Client: A lone tryptophan sits on a helix in the site I want to bind, on a DUF3572 family protein from Sphingomonadales.

The target sequence is: MPGHDKSADRDERTPEVFALEALGWALTDEKRAERLLSLTGLTPERLRHGIDDRSVQAAVLDFLAGHEPDLVAAADALNTKPETLVAAAKELNA

My starting antibody Fv is: VH: EVQLVQSGAEVKKPGSSVKVSCKASGGSILFMLISWVRQAPGQGLEWMGAILPIMRKTNYAQKFQGRVTITADESTSTAYMELSSLRSEDTAVYYCARPEYGPSSRLYWGQGTLVTVSS VL: NFMLTQPHSVSESPGKTVTISCTRSSGSISKSNLQWYQQRPGSAPTTVIYEYNKRPSGVPDRFSGSIDSSSNSASLTISGLKTEDEADYYCQSLDYSDLLAVFGGGTKLTVL

This is the structural model for those sequences.
Amino acid sequence: MPGHDKSADRDERTPEVFALEALGWALTDEKRAERLLSLTGLTPERLRHGIDDRSVQAAVLDFLAGHEPDLVAAADALNTKPETLVAAAKELNA
Amino acid sequence: EVQLVQSGAEVKKPGSSVKVSCKASGGSILFMLISWVRQAPGQGLEWMGAILPIMRKTNYAQKFQGRVTITADESTSTAYMELSSLRSEDTAVYYCARPEYGPSSRLYWGQGTLVTVSS
Amino acid sequence: NFMLTQPHSVSESPGKTVTISCTRSSGSISKSNLQWYQQRPGSAPTTVIYEYNKRPSGVPDRFSGSIDSSSNSASLTISGLKTEDEADYYCQSLDYSDLLAVFGGGTKLTVL
């Protein structure tokens, strides 16, 4: 069973999982969801059908990386560090 | 300010279905994660399922899979929970609720809908 | 599927501090969002903690939340207990990626 966390310093989540969690977090608040769609240019249809696409996943994390208050809030909500989310964004853009 | 207002109490016979509505006033449900939670007399809260209308995504607790259908009508800002094949054990107060992530002190639970299943 | 386990009841005197635990049976407590709800008799629940440790506006700062990865648990701490704090308290986990939610069994807080 993947996903067991052995310590606070080891986060076994992949960049793809971080993108999905970040999207879920952003979509559960009206203002965040509106900013996500506005700043990324993604539509609800694109999200529904393309969430497994690396480009869509990267766009979600790039949205966070481009605005420090959202990045810090997302990292806090996901119980991770801002730099971890930025690293995940970089990996998805590679 | 967003409020969740539910339909009124219902009395149902075993074997029938009930459909409870949950209207979001003061906002659109498109961006809302709406959960359905019930509470039988003297018991704790029991999650039944949820819908996120923007993604058209639903998820149901395994216990209710096959008996519950959760839907949303974005044009009326209303979510629905339908529970079929009712039994006396389904007598409960049914709540809709949304998580709110932010500094708002708004109430995020509907007022509850009593559904009584008796012969 | 996992369970969230809470003590059945806790009690404490006015002015004192109480801690209500919420232990997750499998998977990490730190990888899902976590809320605490207060429910007074005859009323719908209200949120007192969201996203592990944040308070909605109007909830006094004597309510606080925390998590402990080593015990795989969350805690609701209520300091300066008041008689109006007497209620049932539920923890609830929400996984953002699949929208799966689980409630704890609830804890009855008595203020004596």

Consultant: Every structure and binding outcome here is computed, not measured. H: and L: mark the antibody's heavy and light chains, each numbered sequentially rather than by an antibody scheme. Target residues, like that tryptophan, Trp25, have no prefix.

Client: H:Phe31 in CDR-H1 rests against Glu30, Ala33 and Leu37. Does H:Phe31Tyr weaken binding?

Consultant: Yes, it is predicted to. The design has no reliable pose, so contacts cannot tell us what the added hydroxyl does. The starting design remains the current lead.

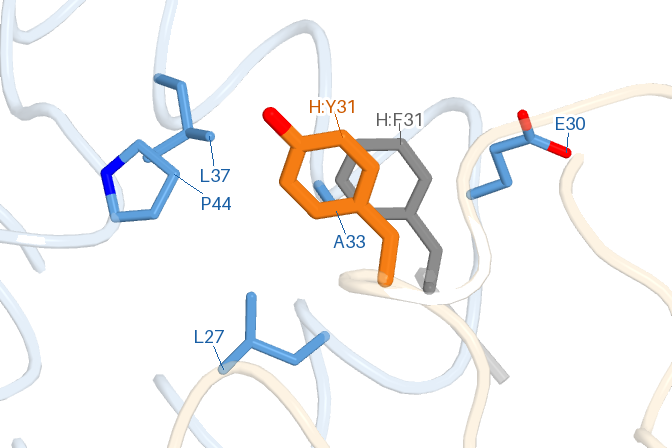
H:Phe31Tyr near Glu30, Ala33 and Leu37, with the old side chain gray, the new one orange and target residues blue. Each close-up shows one of several predicted models, with close polar atoms joined by dashes; the text counts only contacts that most of the models share.

Client: L:Tyr96 in CDR-L3 lies across Gly24, Trp25, Thr28 and Leu78. Should I expect L:Tyr96Arg to leave binding intact, or change it?

Consultant: Expect a change for the worse. The arginine cannot be placed with confidence, but a flexible, charged side chain is plausibly a poor substitute for a ring on this largely nonpolar patch.

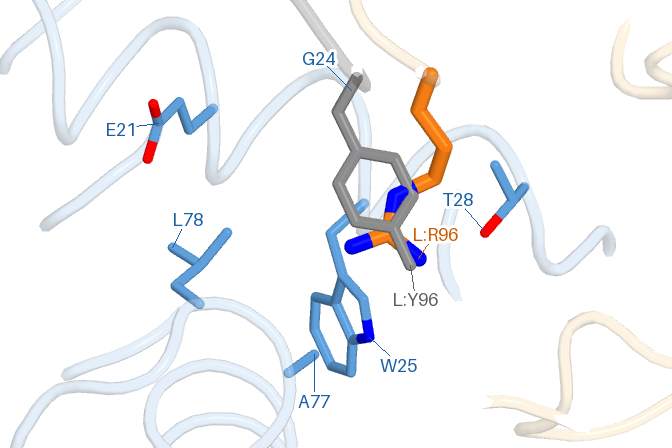
L:Tyr96Arg beside Gly24, Trp25, Thr28 and Leu78.

Client: L:Ser32 in CDR-L1 has no consistent contact with the target. True or false: L:Ser32Gly would favor binding.

Consultant: True, by the prediction, and this design becomes the current lead. The glycine only grazes Ala77, which hardly explains the gain. Any benefit may lie in how this version of the loop settles.

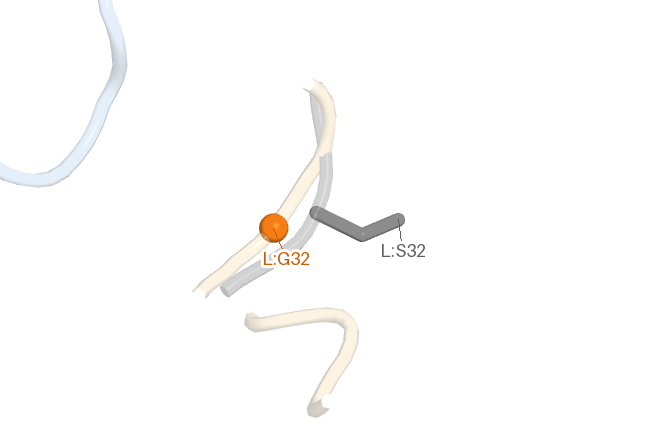
L:Ser32Gly, with no target residue near enough to be drawn.

Client: Next door, L:Lys31 just brushes Glu21. Would the L:Lys31His design bind weaker than the current lead, or stronger?

Consultant: Much stronger, the predictions say, so it takes over as the current lead. The histidine hydrogen-bonds to Asp11 in a target loop. Elsewhere, L:Ser97 now meets Glu21, while L:Glu51 and L:Tyr52 recover their starting contacts with Ala77 and Asn79. I infer that a compact, hydrogen-bonding ring seats the light chain better than a long, mobile lysine.

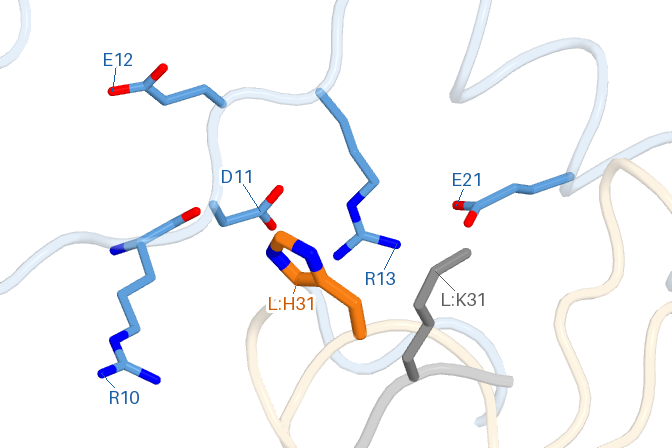
L:Lys31His among Asp11, Arg13 and Glu21.

Client: H:Glu100 in CDR-H3 now leans on Thr28. Comment on whether H:Glu100Gln favors or disfavors binding.

Consultant: It disfavors predicted binding. The glutamine keeps no lasting contact with the target. Removing the charge looks reasonable, since the glutamate lies near Asp29 in the starting design, but the carboxylate may help hold CDR-H3 in position.

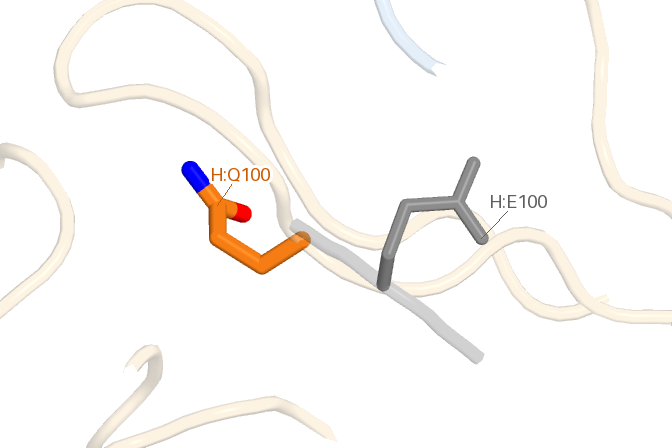
H:Glu100Gln, with the old binder laid onto the new pose and no target residue close enough to show.

Client: H:Arg56 in CDR-H2 touches Arg48, putting positive charges side by side. Is H:Arg56Lys better, worse, or the same as the current lead?

Consultant: About the same, as modelled, so the arginine stays. Lysine also lies against Arg48 and is also positive, which presumably preserves both the packing and the repulsion.

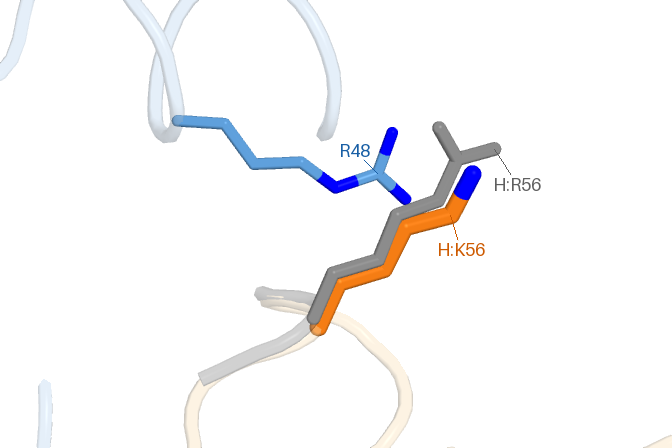
H:Arg56Lys next to Arg48.

Client: L:Gly27 in CDR-L1 makes glancing contact with Arg10. Does L:Gly27Trp weaken binding?

Consultant: Yes, predicted binding falls sharply. No dependable pose emerges, so the reason is conjecture: the loop may need glycine's backbone freedom, or the indole may crowd the target's N-terminal stretch.

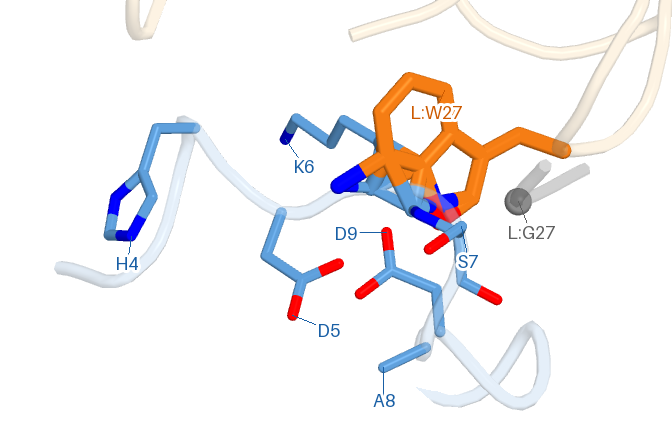
L:Gly27Trp alongside the target segment from His4 to Asp9.

Client: H:Leu52 in CDR-H2 only skims Leu27 and Thr28. Should I expect H:Leu52Gly to leave binding intact, or change it?

Consultant: Expect it to change, and much for the worse. The pose is too uncertain to read contacts from. The leucine may brace its own loop, in which case its light touch on the target understates its importance.

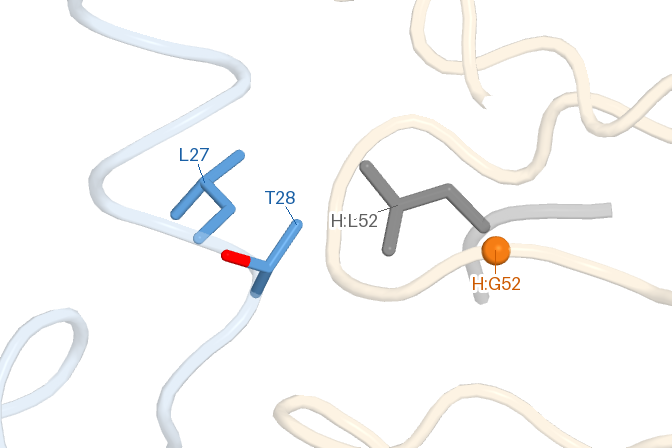
H:Leu52Gly opposite Leu27 and Thr28.

Client: L:Asp95 in CDR-L3 sits near Glu21, another acid. True or false: relative to the current lead, L:Asp95Arg would favor binding.

Consultant: True, as computed, and this is the new current lead. The arginine itself scarcely reaches Glu21, but L:Tyr96 and L:Ser97 gain backbone hydrogen bonds to that residue, and the serine adds a further hydrogen bond. Relieving the repulsion probably lets the loop close onto the helix, even without a salt bridge.

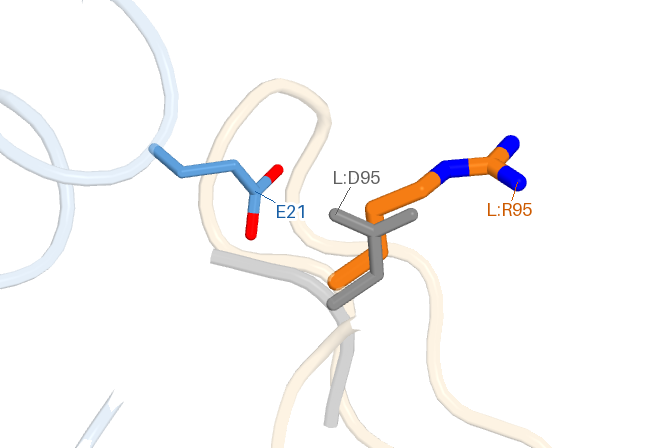
L:Asp95Arg near Glu21.

Client: L:Glu51 in CDR-L2 rests on Ala77. Would the L:Glu51Phe design bind weaker or stronger?

Consultant: Probably neither; the predictions are roughly equal, and the glutamate is kept. The ring covers Asp76 as well as Ala77, so broader contact here seems to buy nothing on balance.

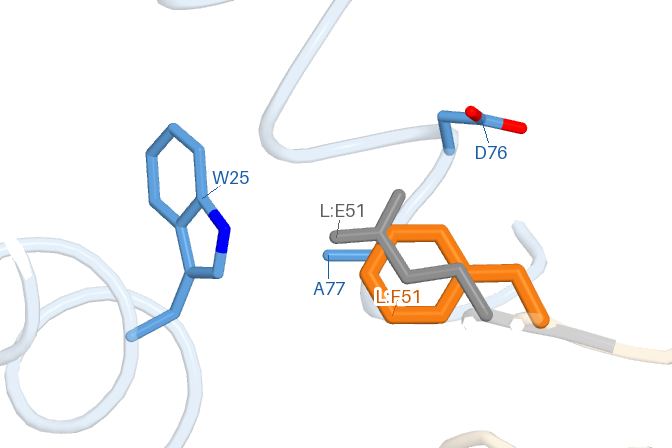
L:Glu51Phe with Trp25, Asp76 and Ala77.

Client: In the current lead, H:Phe31 contacts Glu30 and Ala33. Comment on whether H:Phe31Arg favors or disfavors binding.

Consultant: It strongly disfavors binding in the model. Arginine keeps Ala33 but loses Glu30, despite their opposite charges. New contacts from H:Met55 to Leu23 and Ile51, and from H:Tyr101 to Thr28, do not compensate. This helix surface appears to prefer a flat ring to a complementary charge.

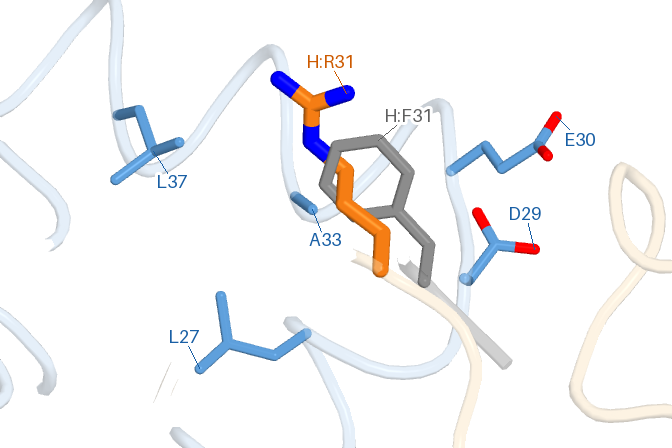
H:Phe31Arg facing Asp29, Glu30, Ala33 and Leu37.

Client: Back to H:Leu52, at the fringe of Leu27 and Thr28. Is H:Leu52Val better, worse, or the same?

Consultant: Far worse, by the prediction. Valine does sit against Leu27, but the pose shifts. H:Phe31 picks up Glu34 and Leu37, and H:Arg98 forms a salt bridge with Glu30, while L:His31 loses Asp11 and Arg13, and L:Glu51 leaves Ala77. Taken with the glycine result, this suggests that leucine's length and shape help both chains engage at once.

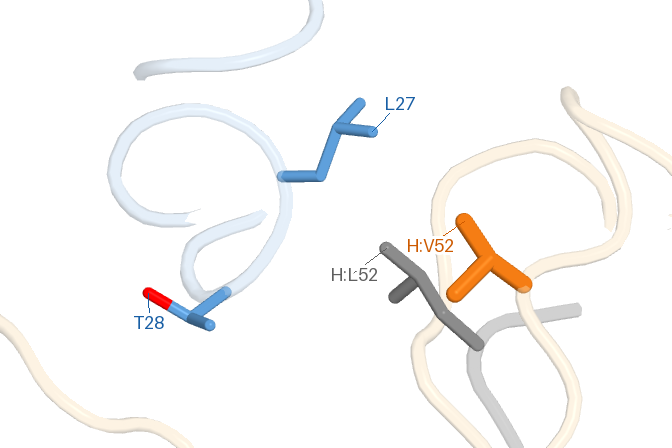
H:Leu52Val beside Leu27 and Thr28.

Client: L:Gly32 now lightly touches Arg13, Ala77 and Leu78. Does reverting it with L:Gly32Ser weaken binding?

Consultant: No, predicted binding looks unaffected. The serine again finds no stable partner. Glycine's earlier advantage may depend on its surroundings, which now include L:His31 and L:Arg95. The current lead retains the glycine.

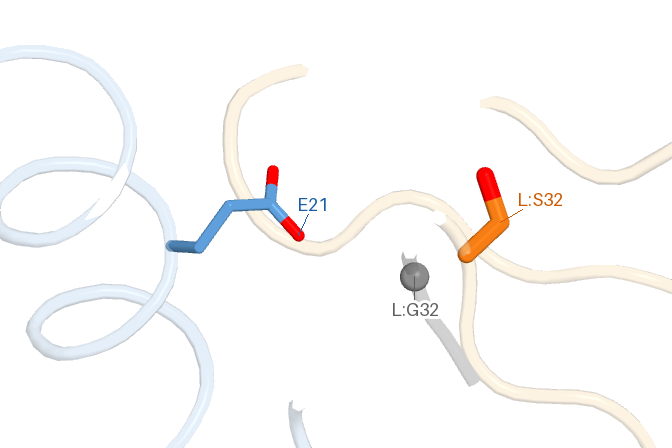
L:Gly32Ser shown with Glu21.

Client: H:Ile54 in CDR-H2 nestles against Leu27 and Pro44, with a backbone hydrogen bond to Arg48. Should I expect H:Ile54Trp to leave binding intact, or change it?

Consultant: Expect a large change for the worse. Tryptophan keeps all those interactions and adds Leu37 and Leu47, so the contacts do not explain the loss. Perhaps the indole is too bulky to fit this hydrophobic patch without strain.

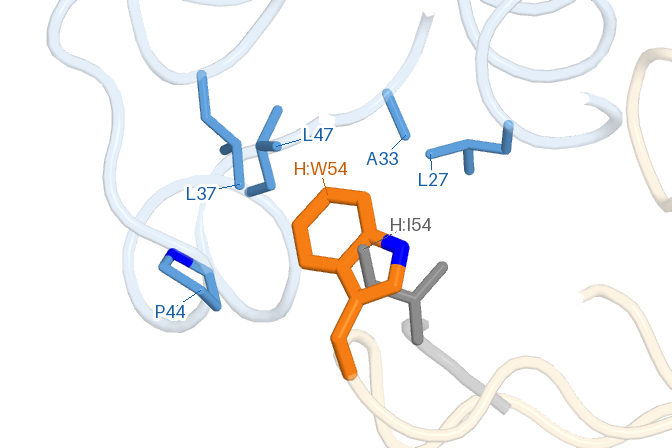
H:Ile54Trp amid Leu27, Leu37, Pro44 and Leu47.

Client: L:Ser97 in CDR-L3 lies against Leu20 and Glu21 and hydrogen-bonds to the latter. True or false: L:Ser97Glu would favor binding.

Consultant: False; computed binding is about unchanged, so the serine stays. Glutamate preserves the packing and the backbone bond, but trades the other hydrogen bond for a like charge beside Glu21. In CDR-L1, L:His31 loses its bond to Asp11, L:Ser28 meets Arg10, and L:Ser30 moves its backbone bond from Asn79 to Arg13 while resting on Asn79. These changes may offset each other.

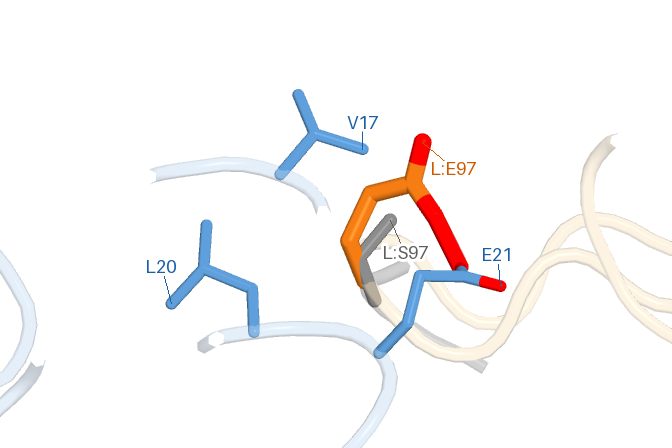
L:Ser97Glu near Val17, Leu20 and Glu21.

Client: H:Leu33 in CDR-H1 presses on Thr28. Would the H:Leu33His design bind weaker than the current lead, or stronger?

Consultant: Much weaker, according to the model. Histidine has no steady hold on the target. H:Phe31 gains Glu34 and L:Leu99 gains Gly24, but L:Tyr52 loses Asn79, L:Ser97 loses Leu20, and L:Tyr96 gives up its backbone bond to Glu21. A polar ring probably fits poorly against Thr28 and unsettles the light chain too.

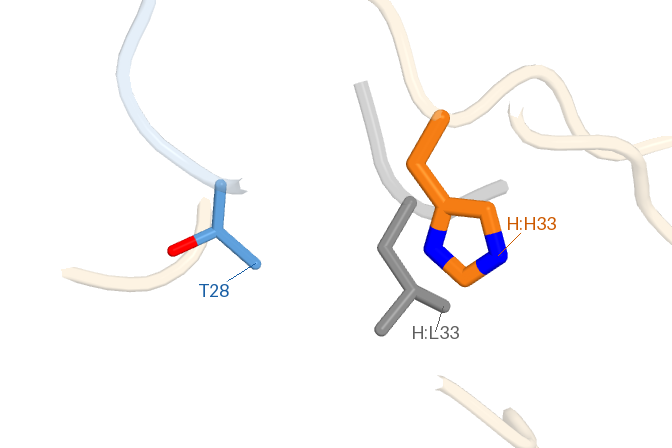
H:Leu33His next to Thr28.

Client: L:Tyr96 now spans Glu21, Gly24, Trp25, Thr28 and Leu78, with that backbone bond to Glu21. Comment on whether L:Tyr96Met favors or disfavors binding.

Consultant: It heavily disfavors predicted binding. Methionine retains Glu21, Gly24 and the backbone bond but lets go of Trp25, Thr28 and Leu78, and L:Glu51 ends up near the like-charged Asp76. Since arginine also loses here, the patch probably needs a broad ring to fill the space over Gly24. Hydrophobicity alone seems insufficient.

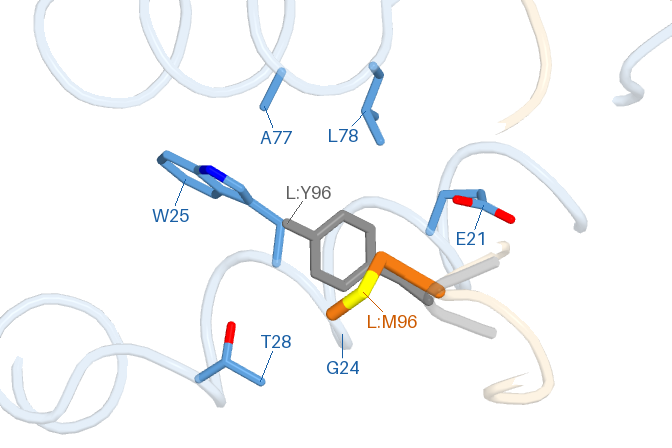
L:Tyr96Met with Glu21, Gly24, Trp25, Thr28 and Leu78.

Client: H:Phe31 still sits on Glu30 and Ala33. Made on the current lead, is H:Phe31Tyr better, worse, or the same?

Consultant: The same, near enough, in this prediction, and phenylalanine stays. Tyrosine touches the same residues. This replacement does worse on the starting design, so tolerance of the hydroxyl seems to depend on the rest of the interface.

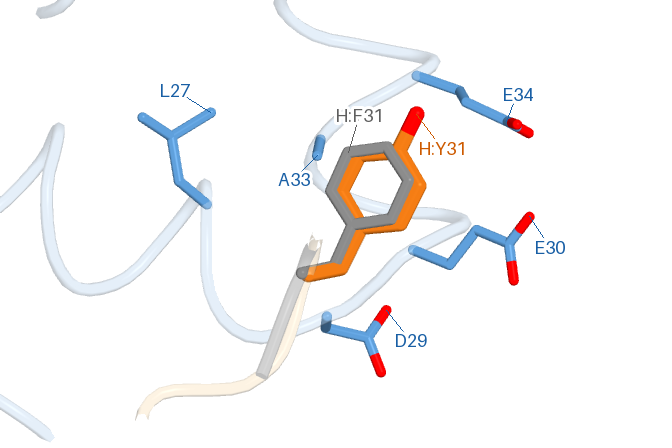
H:Phe31Tyr beside Glu30, Ala33 and Glu34.

Client: Which design is best overall?

Consultant: The one carrying L:Lys31His + L:Ser32Gly + L:Asp95Arg. It is predicted to bind far better than the start, and its interface is modelled with confidence.

Its sequence is: VH: EVQLVQSGAEVKKPGSSVKVSCKASGGSILFMLISWVRQAPGQGLEWMGAILPIMRKTNYAQKFQGRVTITADESTSTAYMELSSLRSEDTAVYYCARPEYGPSSRLYWGQGTLVTVSS VL: NFMLTQPHSVSESPGKTVTISCTRSSGSISHGNLQWYQQRPGSAPTTVIYEYNKRPSGVPDRFSGSIDSSSNSASLTISGLKTEDEADYYCQSLRYSDLLAVFGGGTKLTVL

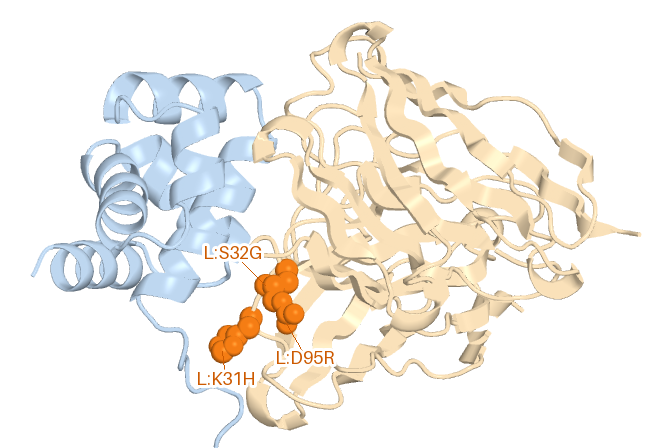
The whole final complex, with the target pale blue, the binder pale orange and the side chains that differ from the start as orange spheres.

Client: What does this target want from a binder?

Consultant: The predictions favor aromatic rings on its helical surfaces: L:Tyr96 over Gly24, Trp25, Thr28 and Leu78, and H:Phe31 on Glu30 and Ala33, where tyrosine is at best equal. Around Leu27 and Thr28 they favor aliphatic side chains of a particular size, namely H:Leu33, H:Leu52 and H:Ile54, with H:Glu100 preferred over its amide. H:Met55 adds hydrophobic contact there, and L:Lys54 forms a salt bridge with Asp76, though no replacement tests either.

On the acidic side of the site, they favor histidine at L:31, within reach of Asp11 and Arg13, and arginine over aspartate at L:95, near Glu21. Glycine at L:32 helps the starting design but looks optional later, while H:56, L:51 and L:97 each tolerate the alternative tried.

They argue against swapping the key rings for flexible chains, shrinking H:Leu52, putting a polar ring at H:33, or placing tryptophan at H:54 or L:27. Extra contacts alone do not mean better predicted binding, and a residue that hardly meets the target may still be worth keeping.